# Exploring a nanobody interface, mutant by mutant

The target is a homing endonuclease LAGLIDADG domain-containing protein from Bacillales.

Target sequence: MIDFISDFLSGGVGFSTGVLDTRKIDSNIRLLRKKEWFKKIYENNQYYSLLIGNREVRAYLQSNFRVKRMIRNEKSQAKFLLLLNKKLKI

Starting nanobody, numbered sequentially along the chain: QVQLQESGGGLVQAGGSLRLSCAASGYGGIPLAMAWYRQAPGKEREFVAAITVLGRTKYADSVKGRFTISRDNAKNTVYLQMNSLKPEDTAVYYCAASFTFTLSGRLYWGQGTQVTVSS

Every structure and binding effect described here is a computational prediction, not a measurement.

## 1. Is the F99L mutant expected to bind better or worse than the starting design?

Better: predicted binding improves. In the binder's CDR3 loop, Phe99 rests against target Asn85 and Ile90. Leucine keeps the Asn85 contact, including a backbone hydrogen bond, but lets go of Ile90. These contacts don't explain the gain. The mutant becomes the parent, the design on which further replacements are made.

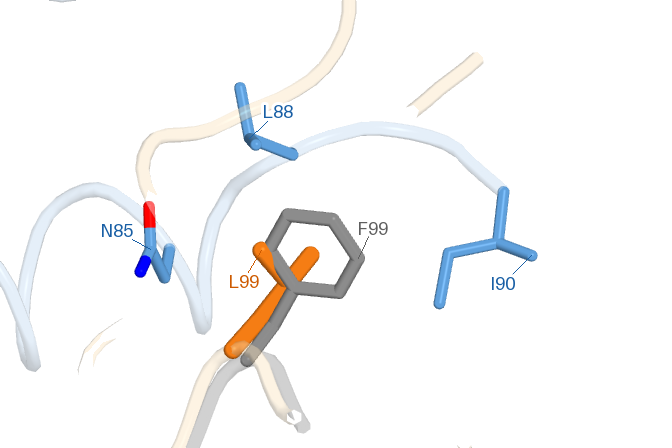
F99L near target Asn85, Leu88 and Ile90, with the old side chain gray, the new one orange and target residues blue. Here and below, any dashes link polar atoms that lie close in one sampled model; the discussion ignores those that don't recur across predictions.

## 2. How would I30F+M34T+V53F+T102S change engagement with the target?

It strengthens predicted engagement. In the binder's CDR1, Phe30 keeps isoleucine's contact with target Tyr47 and its backbone hydrogen bonds to Tyr47 and Asn85, while adding Lys40, Ile41 and Asn44. In CDR2, Val53 only grazes target Ala78, whereas Phe53 lies against Lys40, Ile41 and Leu81. Binder Leu54 also trades target Phe8 and Lys75 for Trp37, Gln77 and Leu81.

Binder position 34 has no steady contact either way, and Ser102 loses threonine's packing against target Asp3 and Ile5. The new rings plausibly help by covering nonpolar surface on the target's helices, though no replacement is isolated here. All four carry forward.

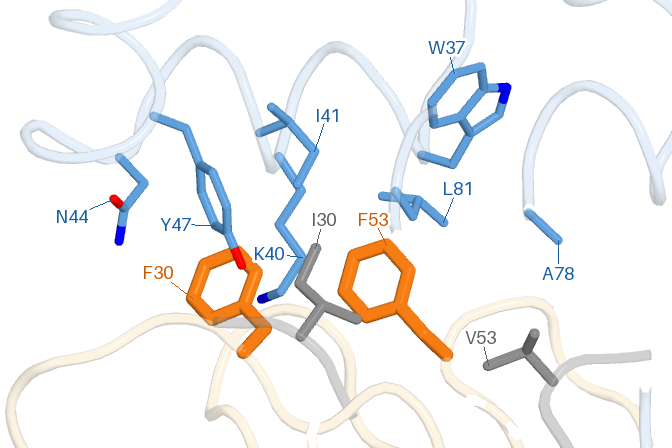
I30F and V53F among target Trp37, Lys40, Ile41, Tyr47 and Leu81.

## 3. Is S102I predicted to strengthen or weaken binding?

It is predicted to weaken it. Serine and isoleucine at this CDR3 position both merely brush target Ile2 and Asp3, so the contacts offer no clear reason. The parent keeps Ser102.

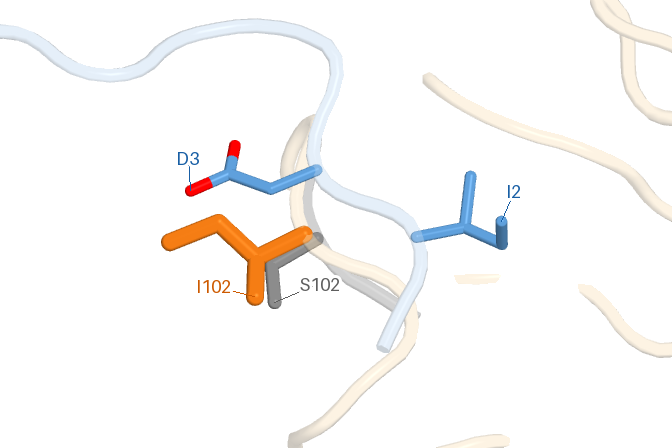
S102I beside target Ile2 and Asp3.

## 4. Is computed binding lower or higher after L99V?

Neither: the prediction is essentially the same. Valine preserves the backbone hydrogen bond to target Asn85, which needs no particular side chain, and touches Ile90. Binder Tyr27 also picks up target Asn85, Leu88 and Ile90, but the added contacts bring no clear benefit. Leu99 stays.

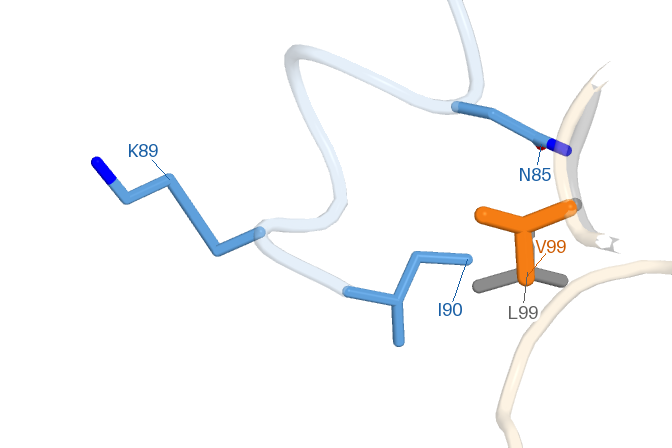
L99V with target Asn85, Lys89 and Ile90.

## 5. Should we expect T52L to bind better or worse than the parent?

Far worse: predicted binding drops sharply. Thr52 in CDR2 sits against target Phe4. Leucine keeps that contact and reaches target Phe8 too, which looks attractive on paper. One possibility is that the space beside Phe4 suits a compact side chain and accommodates a longer one poorly. Thr52 stays.

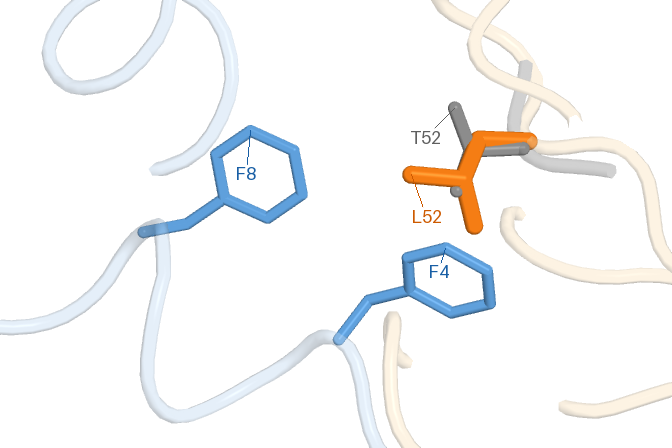
T52L next to target Phe4 and Phe8.

## 6. What would Y27L+F30D+I51Y+T52L do to engagement?

It greatly weakens predicted engagement. The mutant cannot be placed reliably on the target, so its contacts are unknown. The parent's Tyr27 and Ile51 hardly touch the target, but F30D swaps a well-packed ring for a charge, and T52L is already costly alone. Either could contribute, and the parent stands.

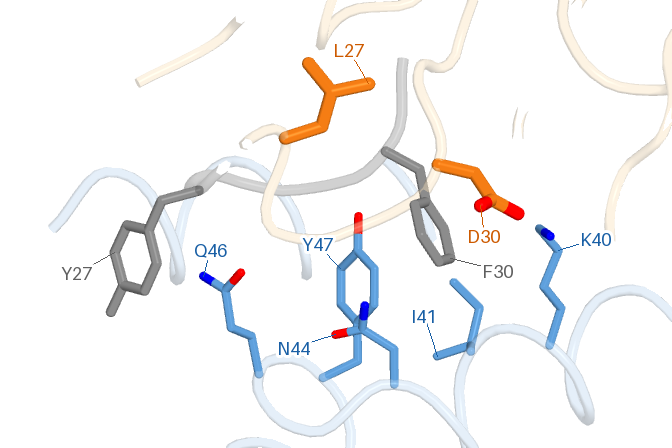
F30D and Y27L, laid onto the parent's pose, near target Lys40, Ile41, Gln46 and Tyr47.

## 7. Is G29E+F30I+F101Y+L103R predicted to strengthen or weaken binding?

It is predicted to weaken it severely. The parent's Phe101 nestles among target Ile5, Ala78, Leu81 and Leu82, while the backbones of binder Phe101 and Leu103 hydrogen-bond to those of target Phe4 and Ile2, respectively. In the mutant, those bonds disappear and the binder shifts. Tyr101 retains only target Ala78 and Leu81, and Ile30 loses target Lys40, Ile41 and Asn44. Binder Glu29 and Arg103 make only glancing contact.

Added polarity may suit this oily CDR3 site poorly, though the causes can't be separated. Nothing carries forward.

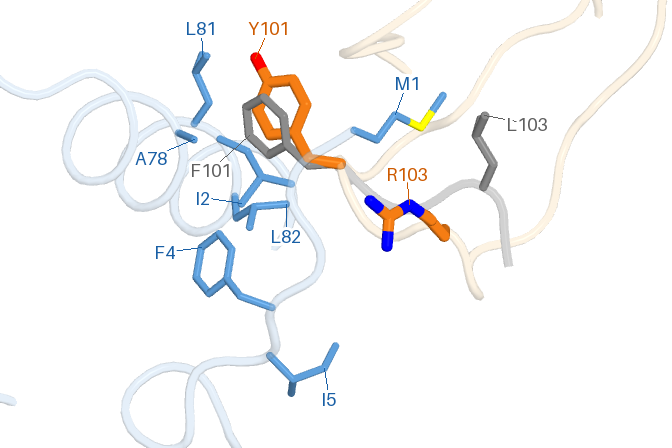
F101Y and L103R with target Ile2, Phe4, Ile5, Ala78, Leu81 and Leu82.

## 8. Is modelled binding lower or higher after G26H+G29M+F30Q+F101V?

Modelled binding is much lower. Of the target residues packed around the old rings, binder Gln30 keeps only Tyr47 and Val101 only Ile5. The backbone bond to target Phe4 goes too. Binder Met29 gains target Asn85 and Lys89, while position 26 stays peripheral. The lost aromatic packing probably outweighs that gain, and the parent is retained.

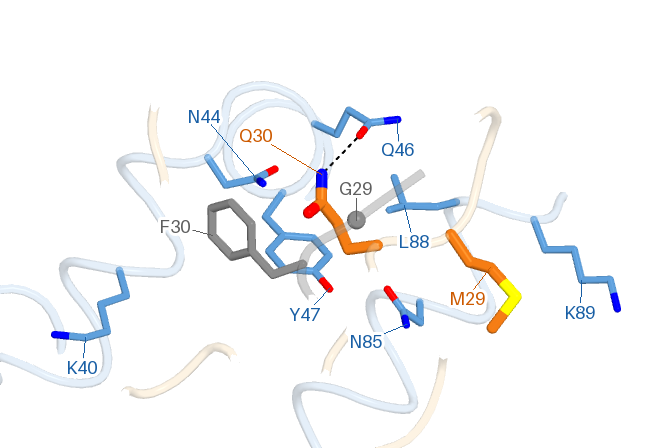
F30Q and G29M near target Lys40, Tyr47, Asn85 and Lys89.

## 9. Is Y27T+K58W+F101Y+S102F expected to bind better or worse than the parent?

Much worse: computed binding falls steeply. Binder Tyr101 hydrogen-bonds to the backbone of target Ala78 but gives up Ile5, Leu81, Leu82 and the bond to Phe4. Binder Trp58 loses lysine's contact with target Phe4, and Thr52 and Arg56 lose theirs as well. Phe102 finds target Ser6, and binder position 27 remains marginal. A looser hold on the target's N-terminal segment is a likely cause, and the set is dropped.

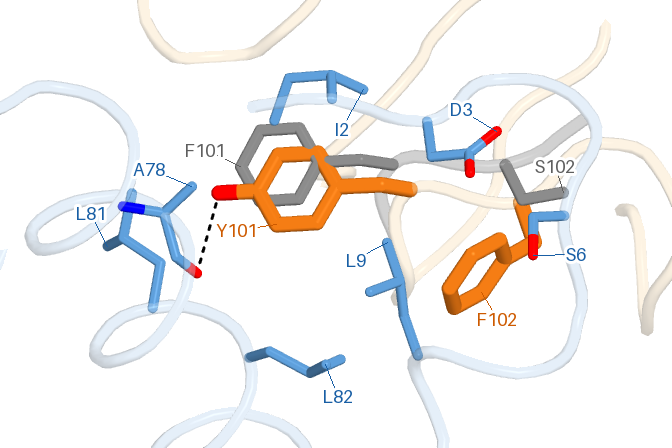
F101Y and S102F with target Ser6, Ala78, Leu81 and Leu82.

## 10. How would T52W+R56Y+L103N+S104I change engagement?

It weakens computed engagement drastically, and no dependable bound arrangement emerges. All four positions touch the target's N-terminal segment in the parent: Thr52 and Arg56 meet target Phe4, Leu103 meets Ile2, and Ser104 meets Met1. Arg56 also forms a salt bridge with target Glu74. Adding bulk while removing a charge and a hydrophobic side chain may disrupt this whole patch. The parent is unchanged.

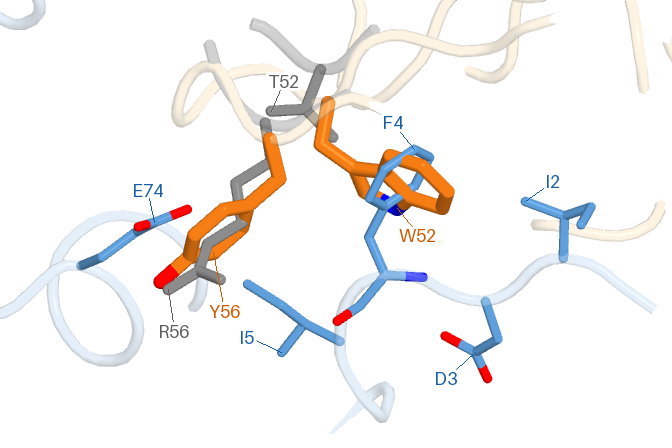
R56Y and T52W, laid onto the parent's pose, near target Ile2, Phe4 and Glu74.

## 11. Is L54I predicted to strengthen or weaken binding?

It is predicted to weaken it. Leu54 in CDR2 fits among target Trp37, Glu74, Gln77, Ala78 and Leu81. Isoleucine instead meets Phe8, Glu74 and Lys75. Binder Arg56 gains a salt bridge to target Asp7, but Phe53 comes away from target Lys40 and Ile41. Isoleucine is the same size as leucine and branches closer to the backbone, so shape is the likely problem. Leu54 stays.

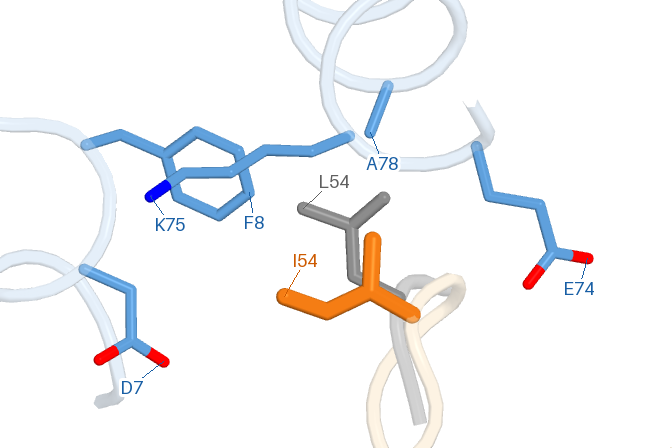
L54I, with the parent laid onto the mutant's pose, near target Phe8, Glu74, Lys75 and Ala78.

## 12. Is predicted binding lower or higher after A33L+F53I+L99T+S102T?

Predicted binding is far lower. There are new contacts: binder Leu33 reaches target Phe4, Thr99 hydrogen-bonds to the backbone of target Ile90, and Thr102 meets target Ile5. But Ile53 only skims target Leu81, where phenylalanine covers Lys40, Ile41 and Leu81. Binder Leu54 and Phe101 lose Leu81 too. This suggests that gains near the target's chain ends cannot replace packing on its helices. None of the four is kept.

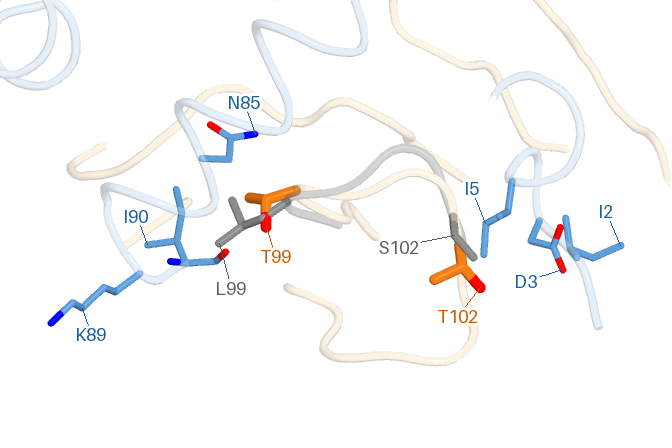
L99T and S102T with target Ile2, Ile5, Asn85 and Ile90.

## 13. Should we expect P31F to bind better or worse than the parent?

Better: modelled binding improves. Neither proline nor phenylalanine at this CDR1 position makes lasting contact with the target. Elsewhere, however, binder Tyr27 gains a hydrogen bond to target Asn85, and binder Val2 and Tyr27 settle against target Ile90. The effect seems indirect, perhaps because replacing a rigid proline lets the loop rearrange. This mutant becomes the parent.

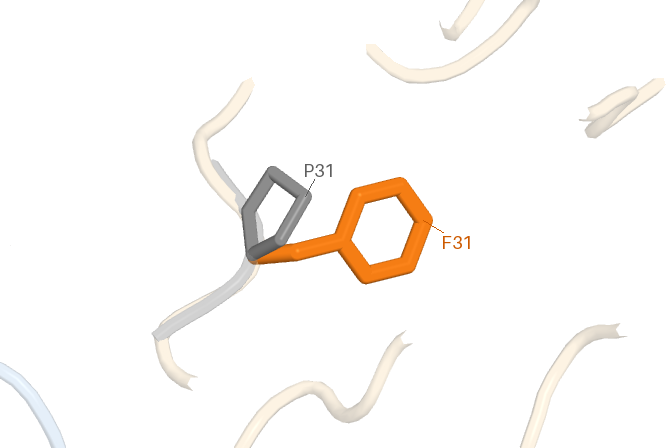
P31F, with no target residue close enough to be drawn.

## 14. What would Y27H do to engagement?

It weakens modelled engagement. Histidine still touches target Ile90 but lacks tyrosine's hydrogen bond to Asn85, and binder Val2 slips off Ile90. The shorter side chain probably cannot span the distance that tyrosine does. Tyr27 stays.

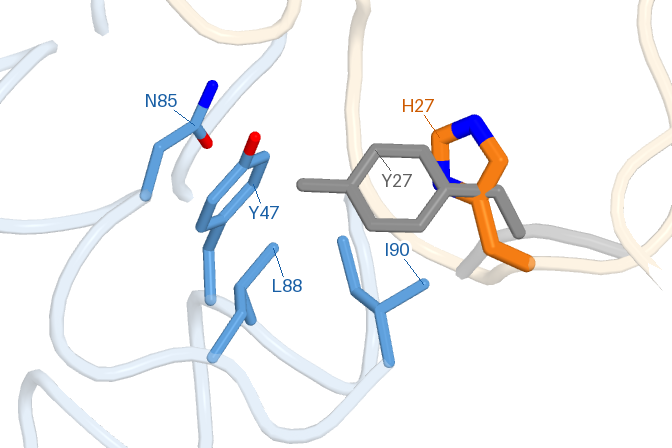
Y27H near target Tyr47, Asn85, Leu88 and Ile90.

## 15. Is F30D predicted to strengthen or weaken binding?

It is predicted to weaken it. Binder Asp30 keeps the backbone hydrogen bonds to target Tyr47 and Asn85 and still leans on Tyr47, but loses Lys40, Ile41 and Asn44. Since the backbone bonds survive, the comparison points to the side chain: a broad ring appears to suit this patch better than a small acid, even with a lysine nearby. Phe30 stays.

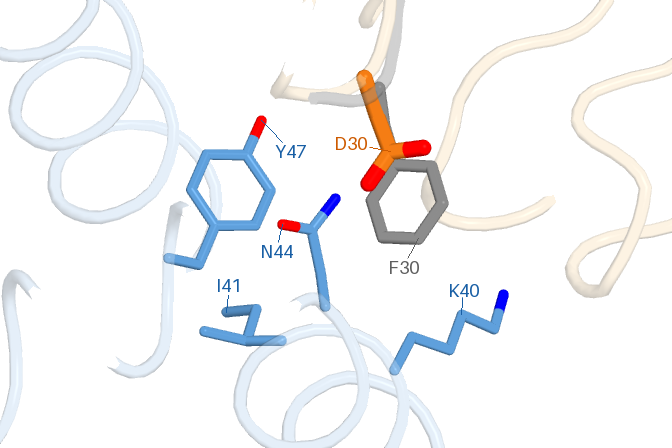
F30D beside target Lys40, Ile41, Asn44 and Tyr47.

## 16. Is computed binding lower or higher after Y27Q+G29D+L32I+L54K?

Computed binding is much lower, and the complex is too uncertain to read contacts from. In the parent, Tyr27 bonds to target Asn85, Gly29 makes only light contact, and Leu32 lies against target Leu81, Leu82 and Asn85. L54K would put a charge into the largely nonpolar site by target Trp37 and Leu81, though the CDR1 replacements may matter as much. The parent stands.

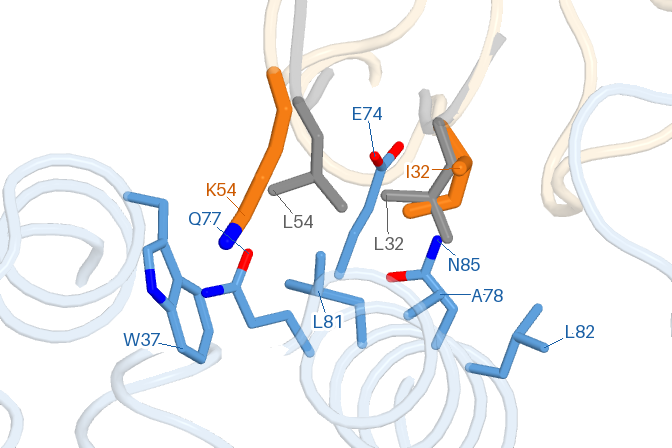
L54K and L32I, laid onto the parent's pose, near target Trp37, Glu74, Leu81 and Leu82.

## 17. Is G28S+F30L+R56K+T57H expected to bind better or worse than the parent?

Far worse: predicted binding drops heavily. Binder Ser28 adds a hydrogen bond to target Gln46, and Lys56 exchanges arginine's contact with target Phe4 for a salt bridge to Glu74. Binder position 57 hardly participates either way. Meanwhile, Leu30 misses target Lys40, Ile41 and Asn44, Tyr27 loses its bond to target Asn85, and Leu32 leaves target Leu82 and Asn85. The new polar contacts apparently cannot offset a loosened CDR1, and the set is discarded.

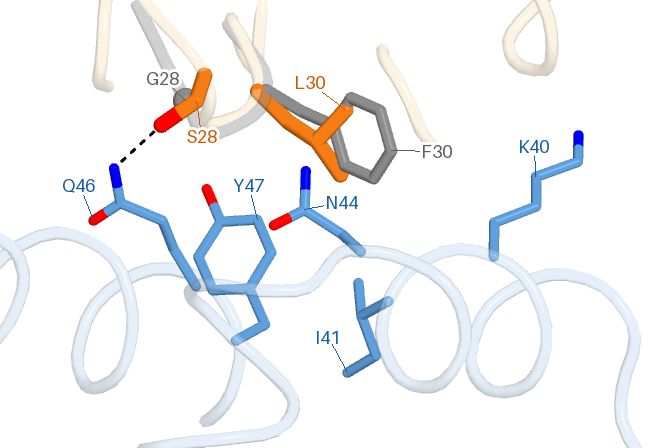
F30L and G28S with target Lys40, Ile41, Asn44, Gln46 and Tyr47.

## What does this target want from a binder?

The best design overall is mutant 13, which carries I30F+P31F+M34T+V53F+F99L+T102S. It is predicted to bind far better than the start, with a confidently modelled interface.

Final sequence: QVQLQESGGGLVQAGGSLRLSCAASGYGGFFLATAWYRQAPGKEREFVAAITFLGRTKYADSVKGRFTISRDNAKNTVYLQMNSLKPEDTAVYYCAASLTFSLSGRLYWGQGTQVTVSS

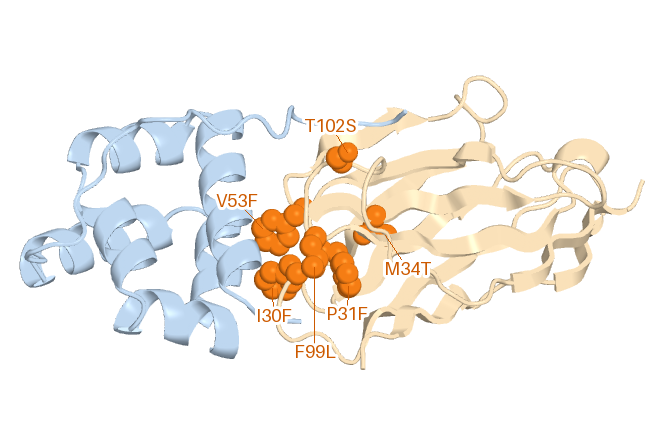
The final complex, with the target pale blue, the binder pale orange and side chains that differ from the start as orange spheres.

The predictions favor broad hydrophobic coverage of the target's helices. That means phenylalanine at binder positions 30 and 53, around target Lys40 and Ile41, and leucine at 54, beside target Trp37 and Leu81. Binder Phe101 links the helical surface to the target's N-terminal segment. Single replacements support the choices at 30 and 54, while the evidence for 53 and 101 comes only from combinations.

Along that N-terminal segment, the favored designs keep a compact Thr52 against target Phe4, backbone hydrogen bonds from binder positions 101 and 103, and a small serine between them. Near the other end of the chain, target Asn85 bonds to binder Tyr27 and the backbones of positions 30 and 99. Leucine and valine do about equally well at 99, and phenylalanine is preferred to proline at 31, apparently for its effect on the loop.

The predictions disfavor histidine at binder position 27, aspartate at 30, leucine at 52, and isoleucine at 54 or 102. They also disfavor combinations that give up the central aromatic packing, even when new hydrogen bonds or salt bridges appear in return.